# Helix swaps against an AAA+ ATPase domain: worked variants

The target is the AAA+ ATPase domain-containing protein from Candidatus Lokiarchaeota, and the binder is a 67-residue minibinder. Every structure and every binding outcome below is computed by a model; none is measured.

Target sequence: MSVKILITGPPRSGKSTLISKLINFCSQKEHNIYGFITPEVKKDDRRLGFDVQELDTKKRYKLARVGSYTTQFKLGKYHVFIEEFEKIISHLDSLDFKPVDIIFLDEIGKMELYSEKFQNFIRRIFQTNINIVATIGQKLHHPLKKFVLSNPNIKFFTVTRENQEFIYQNIITALKQANKI

Starting design, the first template: QTGLTREELDALFNPYNKAHLLAISELDYLKNTARDRGDKAGEKLARDMERDLEKKFDKTRREYEAL

A model of the two together, with the target as the first chain:
Amino acid sequence: MSVKILITGPPRSGKSTLISKLINFCSQKEHNIYGFITPEVKKDDRRLGFDVQELDTKKRYKLARVGSYTTQFKLGKYHVFIEEFEKIISHLDSLDFKPVDIIFLDEIGKMELYSEKFQNFIRRIFQTNINIVATIGQKLHHPLKKFVLSNPNIKFFTVTRENQEFIYQNIITALKQANKI
Amino acid sequence: QTGLTREELDALFNPYNKAHLLAISELDYLKNTARDRGDKAGEKLARDMERDLEKKFDKTRREYEAL
Repeated sequence: MSVKILITGPPRSGKSTLISKLINFCSQKEHNIYGFITPEVKKDDRRLGFDVQELDTKKRYKLARVGSYTTQFKLGKYHVFIEEFEKIISHLDSLDFKPVDIIFLDEIGKMELYSEKFQNFIRRIFQTNINIVATIGQKLHHPLKKFVLSNPNIKFFTVTRENQEFIYQNIITALKQANKI
Repeated sequence: QTGLTREELDALFNPYNKAHLLAISELDYLKNTARDRGDKAGEKLARDMERDLEKKFDKTRREYEAL
């Protein structure tokens, strides 16, 4: 039986650190790891935006940037490069996932959900028998939030600066139980 | 201390946690919608409800995690 792990928390609660630790833990096992993370892009300690990086290929694409761009979507000061992000989704759509595989999605957020292709991917993959570890915005307002939370295999965690180790250990336990390790 | 197992504690907290996430995101949406249309009273009401809900949730979550 697959497990669907959903992680939320306020900004600067350590969600990215937790995801990195989980990816490291899973990479030391005999699992194929797929999905993406969203590294920050900085210059002179100022955030310029975000990239998105495929976990299996390490390919990295532009997700969001401040500055002078022409893009279909914007969020605050950021221009959002949905066509770049969708290269990752096209890659994930081409894969034949197995039950032992783990898909990391950091993050199911407002920028990423501008992509209809990603919305369709979420609807498909959450209905399959594959393990998923995803982060989701605490204040995200989107129909897909209720959709993923309604999954019968969902295990939902709220991370804070104080409880990260507690949450990490609970997630590791859930992953081990799902894979019968 | 309770007589509940870890599994029973999680079963008690999980629906509360999910309900909170959905409620807080709806309050935030309504707050922003009221702000965007110039409804200052609506924005304040939603903001105050959001703050109160977050405070209550934080207290209950910490109690759950300490068990």

## 1. E26F + E50M

Assuming the E26F + E50M variant were built, would it beat the template at binding the target?

Prediction: Probably not; it would fall far short, and the starting design stays the template. Both swaps remove an acid. In the template, binder E26 on helix 1 hydrogen-bonds to target H141, and binder E50 on helix 2 forms a salt bridge with target K139, both on a loop. The model finds no trustworthy pose for the variant, so its new contacts can't be read. A likely reason is lost polarity and charge: neither phenylalanine nor methionine can pair with a lysine as glutamate does. The two swaps came together, so the blame can't be divided.

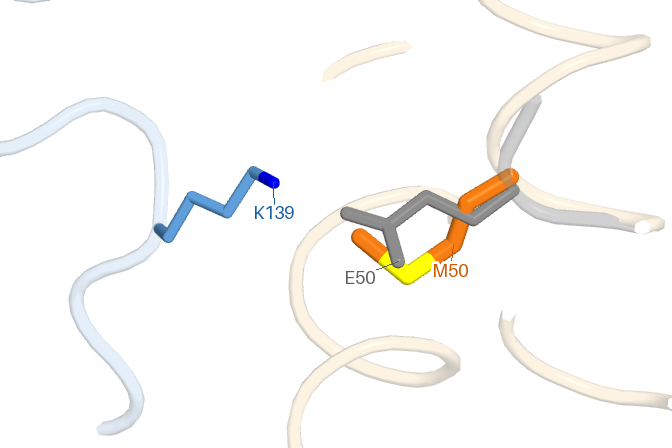
E50M laid onto the earlier design's pose, with the old side chain in gray, the new one in orange and target residue K139 in blue. These views use one predicted model apiece and draw its polar contacts as dashes; some don't hold up in repeat predictions, and the text doesn't count them.

## 2. S25E + K31Y

How would S25E + K31Y change the binder's engagement with the target?

Prediction: It leaves engagement about unchanged, so the template stays as it is. Both positions are on helix 1. S25 rests against target K139, while K31 sits near that same lysine, like charge beside like charge. In the variant, E25 reaches L140 and H141, hydrogen-bonds to H141 and forms a salt bridge with K145. Y31 finds no lasting partner. Elsewhere, binder E26 loses its hydrogen bond to H141, and L22 loses its contacts with K145 and L149. The gains and losses probably offset each other: a new acid pairs with a lysine, but established contacts are given up for it.

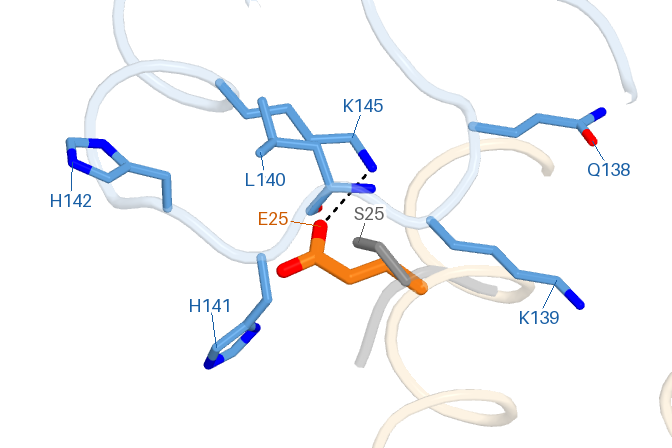
S25E, with target residues Q138, K139, L140, H141, H142 and K145.

## 3. K18Y + E65F

Which better describes the K18Y + E65F variant: a stronger binder than the template, or a weaker one?

Prediction: A much weaker one; the template is kept. K18, on helix 1, lies against target F156, a strand residue. E65, near the end of helix 2, hydrogen-bonds to N163 and also touches F166. With both swaps in place the modelled complex is too uncertain to show what the new side chains do. Aromatic residues might seem natural beside F156 and F166, but each swap also removes a charged group, and E65F gives up the means to hydrogen-bond to N163 through its side chain. That loss may matter more, though the pair leaves the two effects tangled.

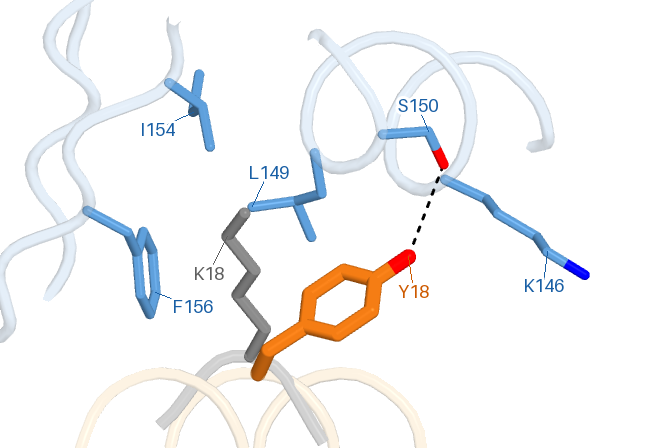
K18Y, with target residues K146, L149, S150, I154 and F156.

## 4. Y29F + F57L

Assuming the Y29F + F57L variant were built, would it beat the template at binding the target?

Prediction: Probably not; it would land far behind, and the template doesn't change. Y29 on helix 1 lies against target H141. F57 on helix 2 makes only marginal contact with T158. Y29F removes a single hydroxyl and F57L replaces an aromatic ring with a smaller aliphatic group, yet the model loses its confidence in the pose. The template's contacts are too modest to explain so large a drop, and which swap causes it is unknown.

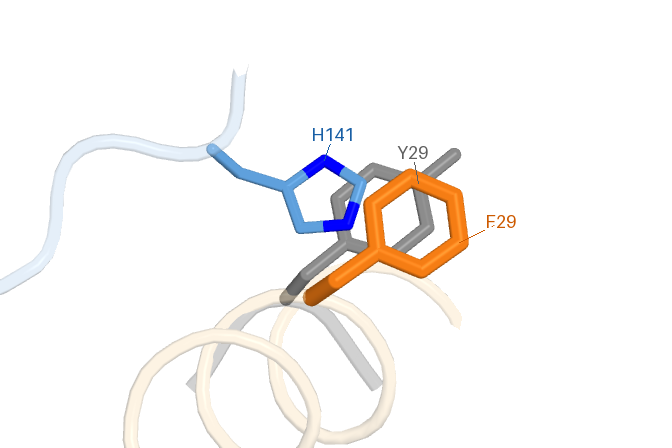
Y29F laid onto the earlier design's pose, with target residue H141.

## 5. T2S + L21N

How would T2S + L21N change the binder's engagement with the target?

Prediction: It strengthens engagement by a large margin, and this variant becomes the template. T2, in the loop before helix 1, has no steady target contact, and neither does S2. L21, in helix 1, packs against Q138, K145, L149 and F156. N21 keeps F156 and adds side-chain hydrogen bonds to K145 and to the backbone of Q138. Nearby, K18 gains a hydrogen bond to the backbone of L149, and S25 gains them to the backbones of Q138 and L140. The likely reason is polarity: an amide can satisfy polar groups that leucine cannot. The contacts point to L21N, but T2S came with it and was never tested apart.

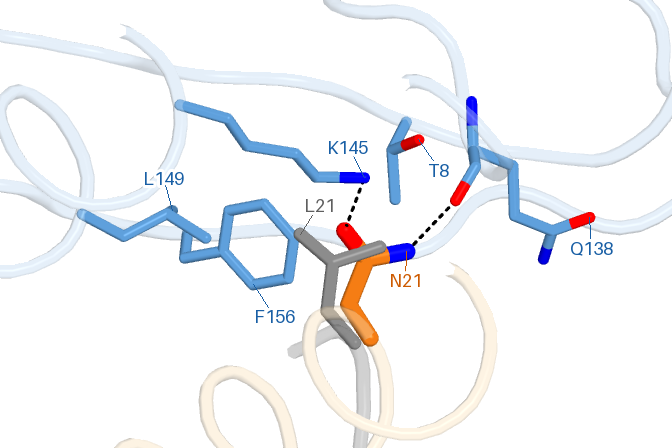
L21N, with target residues T8, Q138, K145, L149 and F156.

## 6. N17T + Y29M

Which better describes the N17T + Y29M variant: a stronger binder than the template, or a weaker one?

Prediction: A far weaker one, so the template from variant 5 stands. Both residues are on helix 1. N17 packs against F156 and hydrogen-bonds to T158, its neighbor on a target strand; Y29 lies against H141. No reliable pose emerges for the variant. Threonine is shorter than asparagine and lacks its amide, so it may not serve both F156 and T158. Methionine replaces the aromatic ring at 29 with a flexible chain. Either change could contribute.

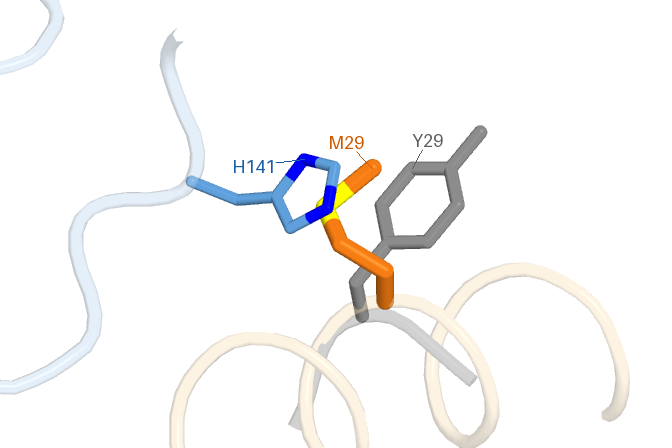
Y29M laid onto the earlier design's pose, with target residue H141.

## 7. F57Y + R62Y

Assuming the F57Y + R62Y variant were built, would it beat the template at binding the target?

Prediction: Probably not; it would fall well short, and the template is retained. Both swaps are on helix 2. F57 packs against target T158, and R62 forms a salt bridge with target E162. The model cannot place the variant with confidence. Tyrosine at 62 has no positive charge to offer E162, which is a plausible part of the loss. F57Y keeps the ring and adds a hydroxyl, and nothing in the contacts shows whether that hurts.

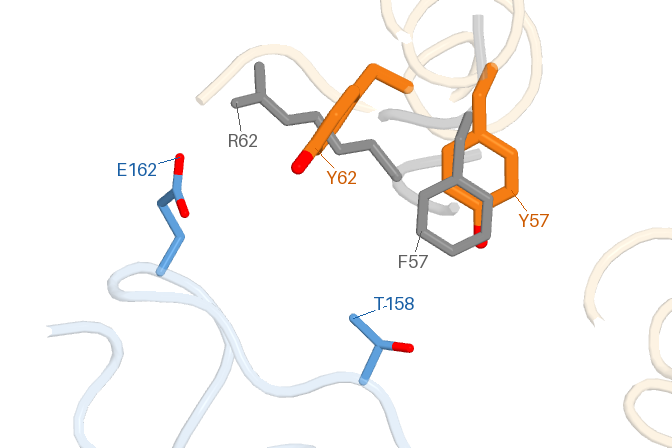
F57Y and R62Y laid onto the earlier design's pose, with target residues T158 and E162.

## 8. L22I + E26I

How would L22I + E26I change the binder's engagement with the target?

Prediction: It weakens engagement greatly, and the template holds. L22 and E26 are both on helix 1. L22 packs against K146 and L149 on a target helix, while E26 hydrogen-bonds to H141. The variant's pose is left unresolved. L22I is a mild swap, similar in size and greasiness but different in shape. E26I is the more drastic one, replacing a charged hydrogen-bonding group with a hydrocarbon, so it may account for more of the drop, though the pair doesn't prove it.

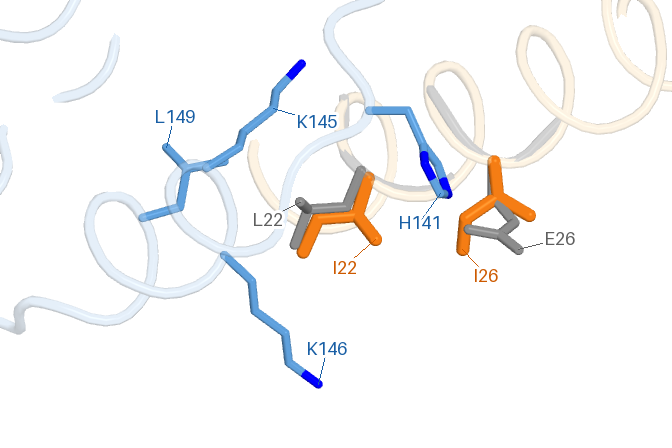
L22I and E26I laid onto the earlier design's pose, with target residues H141, K145, K146 and L149.

## 9. N14R + E26K

Which better describes the N14R + E26K variant: a stronger binder than the template, or a weaker one?

Prediction: A much weaker one; the template is unchanged. N14, early in helix 1, only grazes F156. E26, further along, hydrogen-bonds to H141. Once more the predicted complex is not dependable. Both swaps add positive charge, and E26K reverses an acid on a face that meets target lysines such as K139 and K145. Repulsion is a reasonable inference, but N14R could also be at fault.

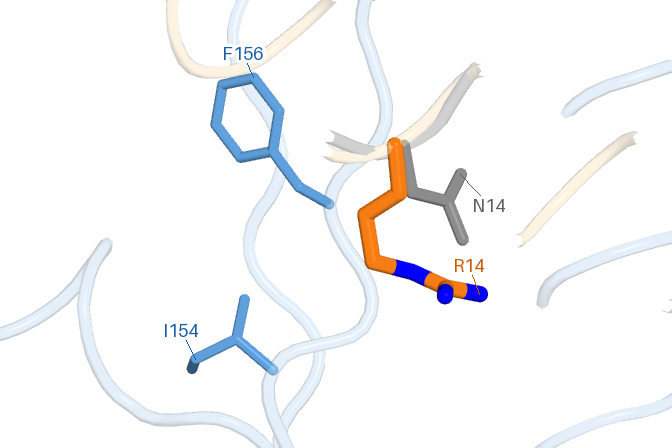
N14R laid onto the earlier design's pose, with target residues I154 and F156.

## 10. N17S + L22F

Assuming the N17S + L22F variant were built, would it beat the template at binding the target?

Prediction: Probably not; it would fall plainly short, and the template remains. Here the pose is readable. On helix 1, N17 had packed against F156 and hydrogen-bonded to T158; S17 makes only slight contact with either. F22 still packs against K146 and L149, just as L22 did. Meanwhile N21 and S25 both lose their hydrogen bonds to the backbone of Q138. Serine's shorter side chain probably explains the weakened hold at 17. Whether the bulkier F22 disturbs N21 and S25 can't be told from this pair.

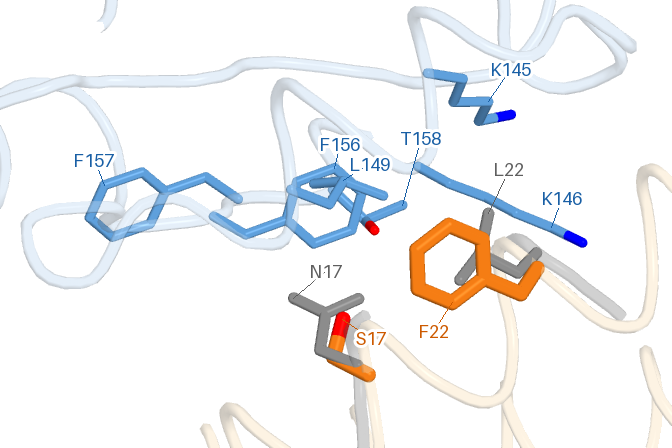
L22F and N17S, with target residues K145, K146, L149, F156, F157 and T158.

## 11. N14H + E54A

How would N14H + E54A change the binder's engagement with the target?

Prediction: It weakens engagement severely, so the template carries on. N14 on helix 1 has a slight contact with F156, and E54 on helix 2 a slight one with target Q138. The model gives no pose worth interpreting. Histidine is bulkier than asparagine, and alanine removes glutamate's charge and most of its length. Even so, the template's contacts at both positions are so light that they don't explain a fall of this size.

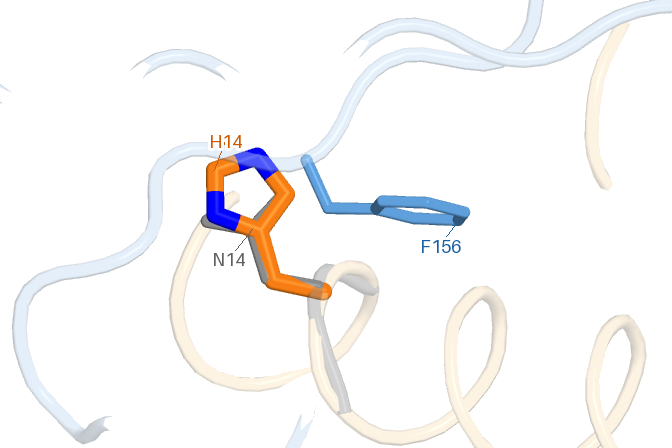
N14H laid onto the earlier design's pose, with target residue F156.

## 12. K31R + E65D

Which better describes the K31R + E65D variant: a stronger binder than the template, or a weaker one?

Prediction: A far weaker one, and the template is not replaced. Each swap preserves charge. K31, on helix 1, sits near target K139 with the same sign, and arginine would keep that mismatch. E65, on helix 2, hydrogen-bonds to N163 and packs against N163 and F166. The variant has no pose the model trusts. Aspartate is shorter than glutamate, so it may fail to reach N163 and F166 as well, but K31R is not excluded as a cause.

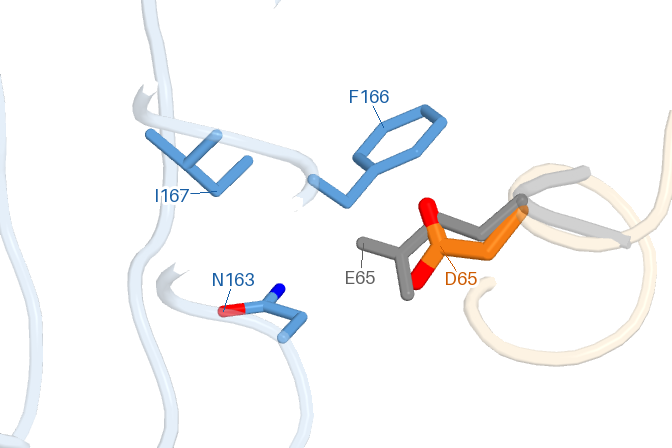
E65D laid onto the earlier design's pose, with target residues N163, F166 and I167.

## 13. E54A + R61K

Assuming the E54A + R61K variant were built, would it beat the template at binding the target?

Prediction: Probably not; it would trail by a wide margin, leaving the template in place. Both swaps are on helix 2. E54 lightly touches Q138, and R61 packs against T160 in a target loop. The variant's modelled pose is again unreliable. Lysine keeps the positive charge at 61 but lacks arginine's broad, flat end group, which may cost some packing. That seems small beside the predicted loss, and the contacts offer no fuller account.

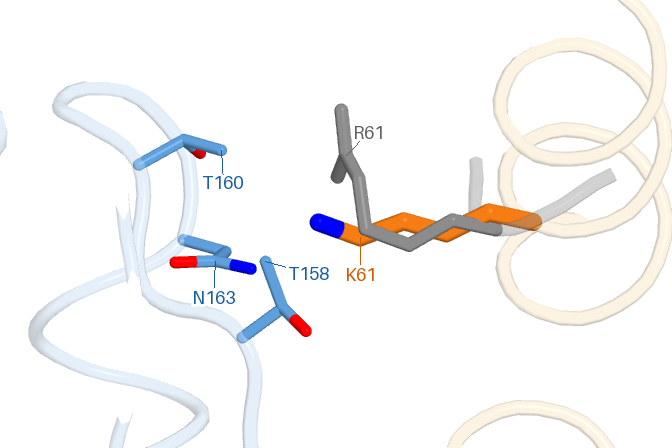
R61K, with target residues T158, T160 and N163.

## 14. P15E + D58R

How would P15E + D58R change the binder's engagement with the target?

Prediction: It strengthens engagement, and this variant becomes the new template. P15 is on helix 1 and D58 on helix 2. Neither has a steady target contact before the swap, and neither E15 nor R58 gains one after it. The visible changes are elsewhere: K18 picks up a hydrogen bond to the backbone of I154, while F57 loses its packing on T158. The swapped side chains don't explain the gain directly. An indirect effect through the binder's own helices is possible, but the contacts can't confirm it or say which swap matters.

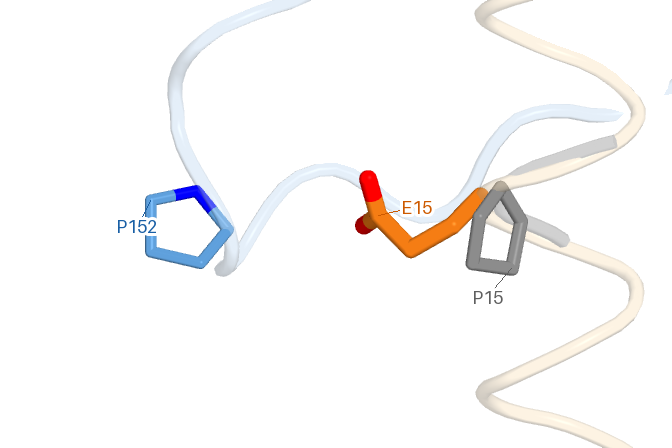
P15E, with target residue P152.

## 15. N21Q + Y29T

Which better describes the N21Q + Y29T variant: a stronger binder than the template, or a weaker one?

Prediction: A far weaker one, so the template from variant 14 stays. Both positions are on helix 1. N21 hydrogen-bonds to K145 and the backbone of Q138 and packs against F156. Q21 keeps F156 and touches T8, but both hydrogen bonds are gone. T29 still lies against H141, as Y29 did. K18 also loses its hydrogen bond to the backbone of I154 and its packing there, and E26 loses H141, while F57 regains T158. The amide is the same in glutamine, so the extra length probably misplaces it. Y29T may add to the loss.

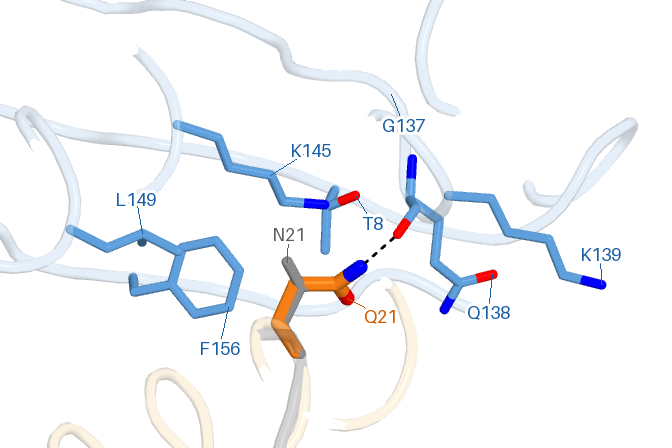
N21Q, with target residues T8, G137, Q138, K139, K145, L149 and F156.

## The final design

The best design overall is the template from variant 14. It carries T2S, L21N, P15E and D58R, and is predicted to bind far better than the starting design.

Final design: QSGLTREELDALFNEYNKAHNLAISELDYLKNTARDRGDKAGEKLARDMERDLEKKFRKTRREYEAL

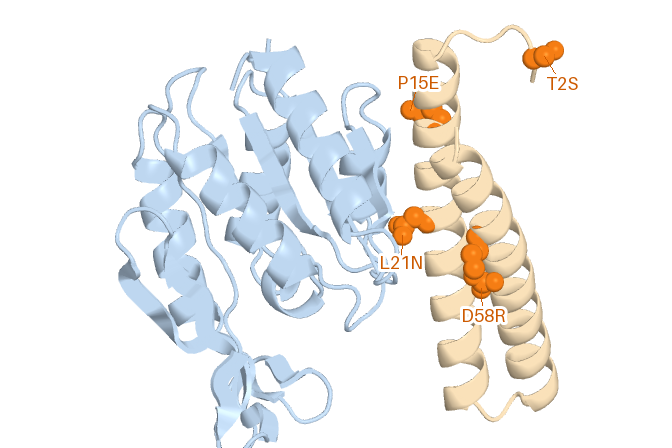
The whole final complex, with the target in pale blue, the binder in pale orange and the side chains that differ from the start as orange spheres.

## What this target wants from a binder

The predictions favor a polar, well-fitted helix 1 over a greasy one. Position 21 is the clearest case: asparagine, which reaches Q138 and K145 while still touching F156, is favored over both leucine and the longer glutamine, though each comparison included a second swap. Position 17 also favors asparagine, since threonine and serine both came with losses. K18 suits the backbone of L149, N151 and I154 with its long, charged side chain, and its one replacement, tyrosine, fared badly in a pair.

Acids suit the lysine- and histidine-bearing loop. D28 and E50 pair with K139, and E26 with H141. Phenylalanine, isoleucine and lysine at 26 all accompanied large losses. Still, S25E broke the E26 contact and came out about even, perhaps because E25 took up H141 itself, so an acid in this area may matter more than its exact position. At the far end, E65 is best left alone: neither phenylalanine nor the shorter aspartate was tolerated in its pair.

L22 offers a greasy contact to K146 and L149, and neither isoleucine nor phenylalanine came with an improvement. Tyrosine at 29 is the safest choice, although the contacts don't say why. What to avoid, then, is trading a working polar or charged group for a greasy one, adding positive charge near the target's lysines, or assuming that a similar side chain will do. Positions off the interface deserve attention too, since P15E + D58R helped without touching the target. Because every variant joined two swaps, these lessons are leads for single-swap tests, not settled rules.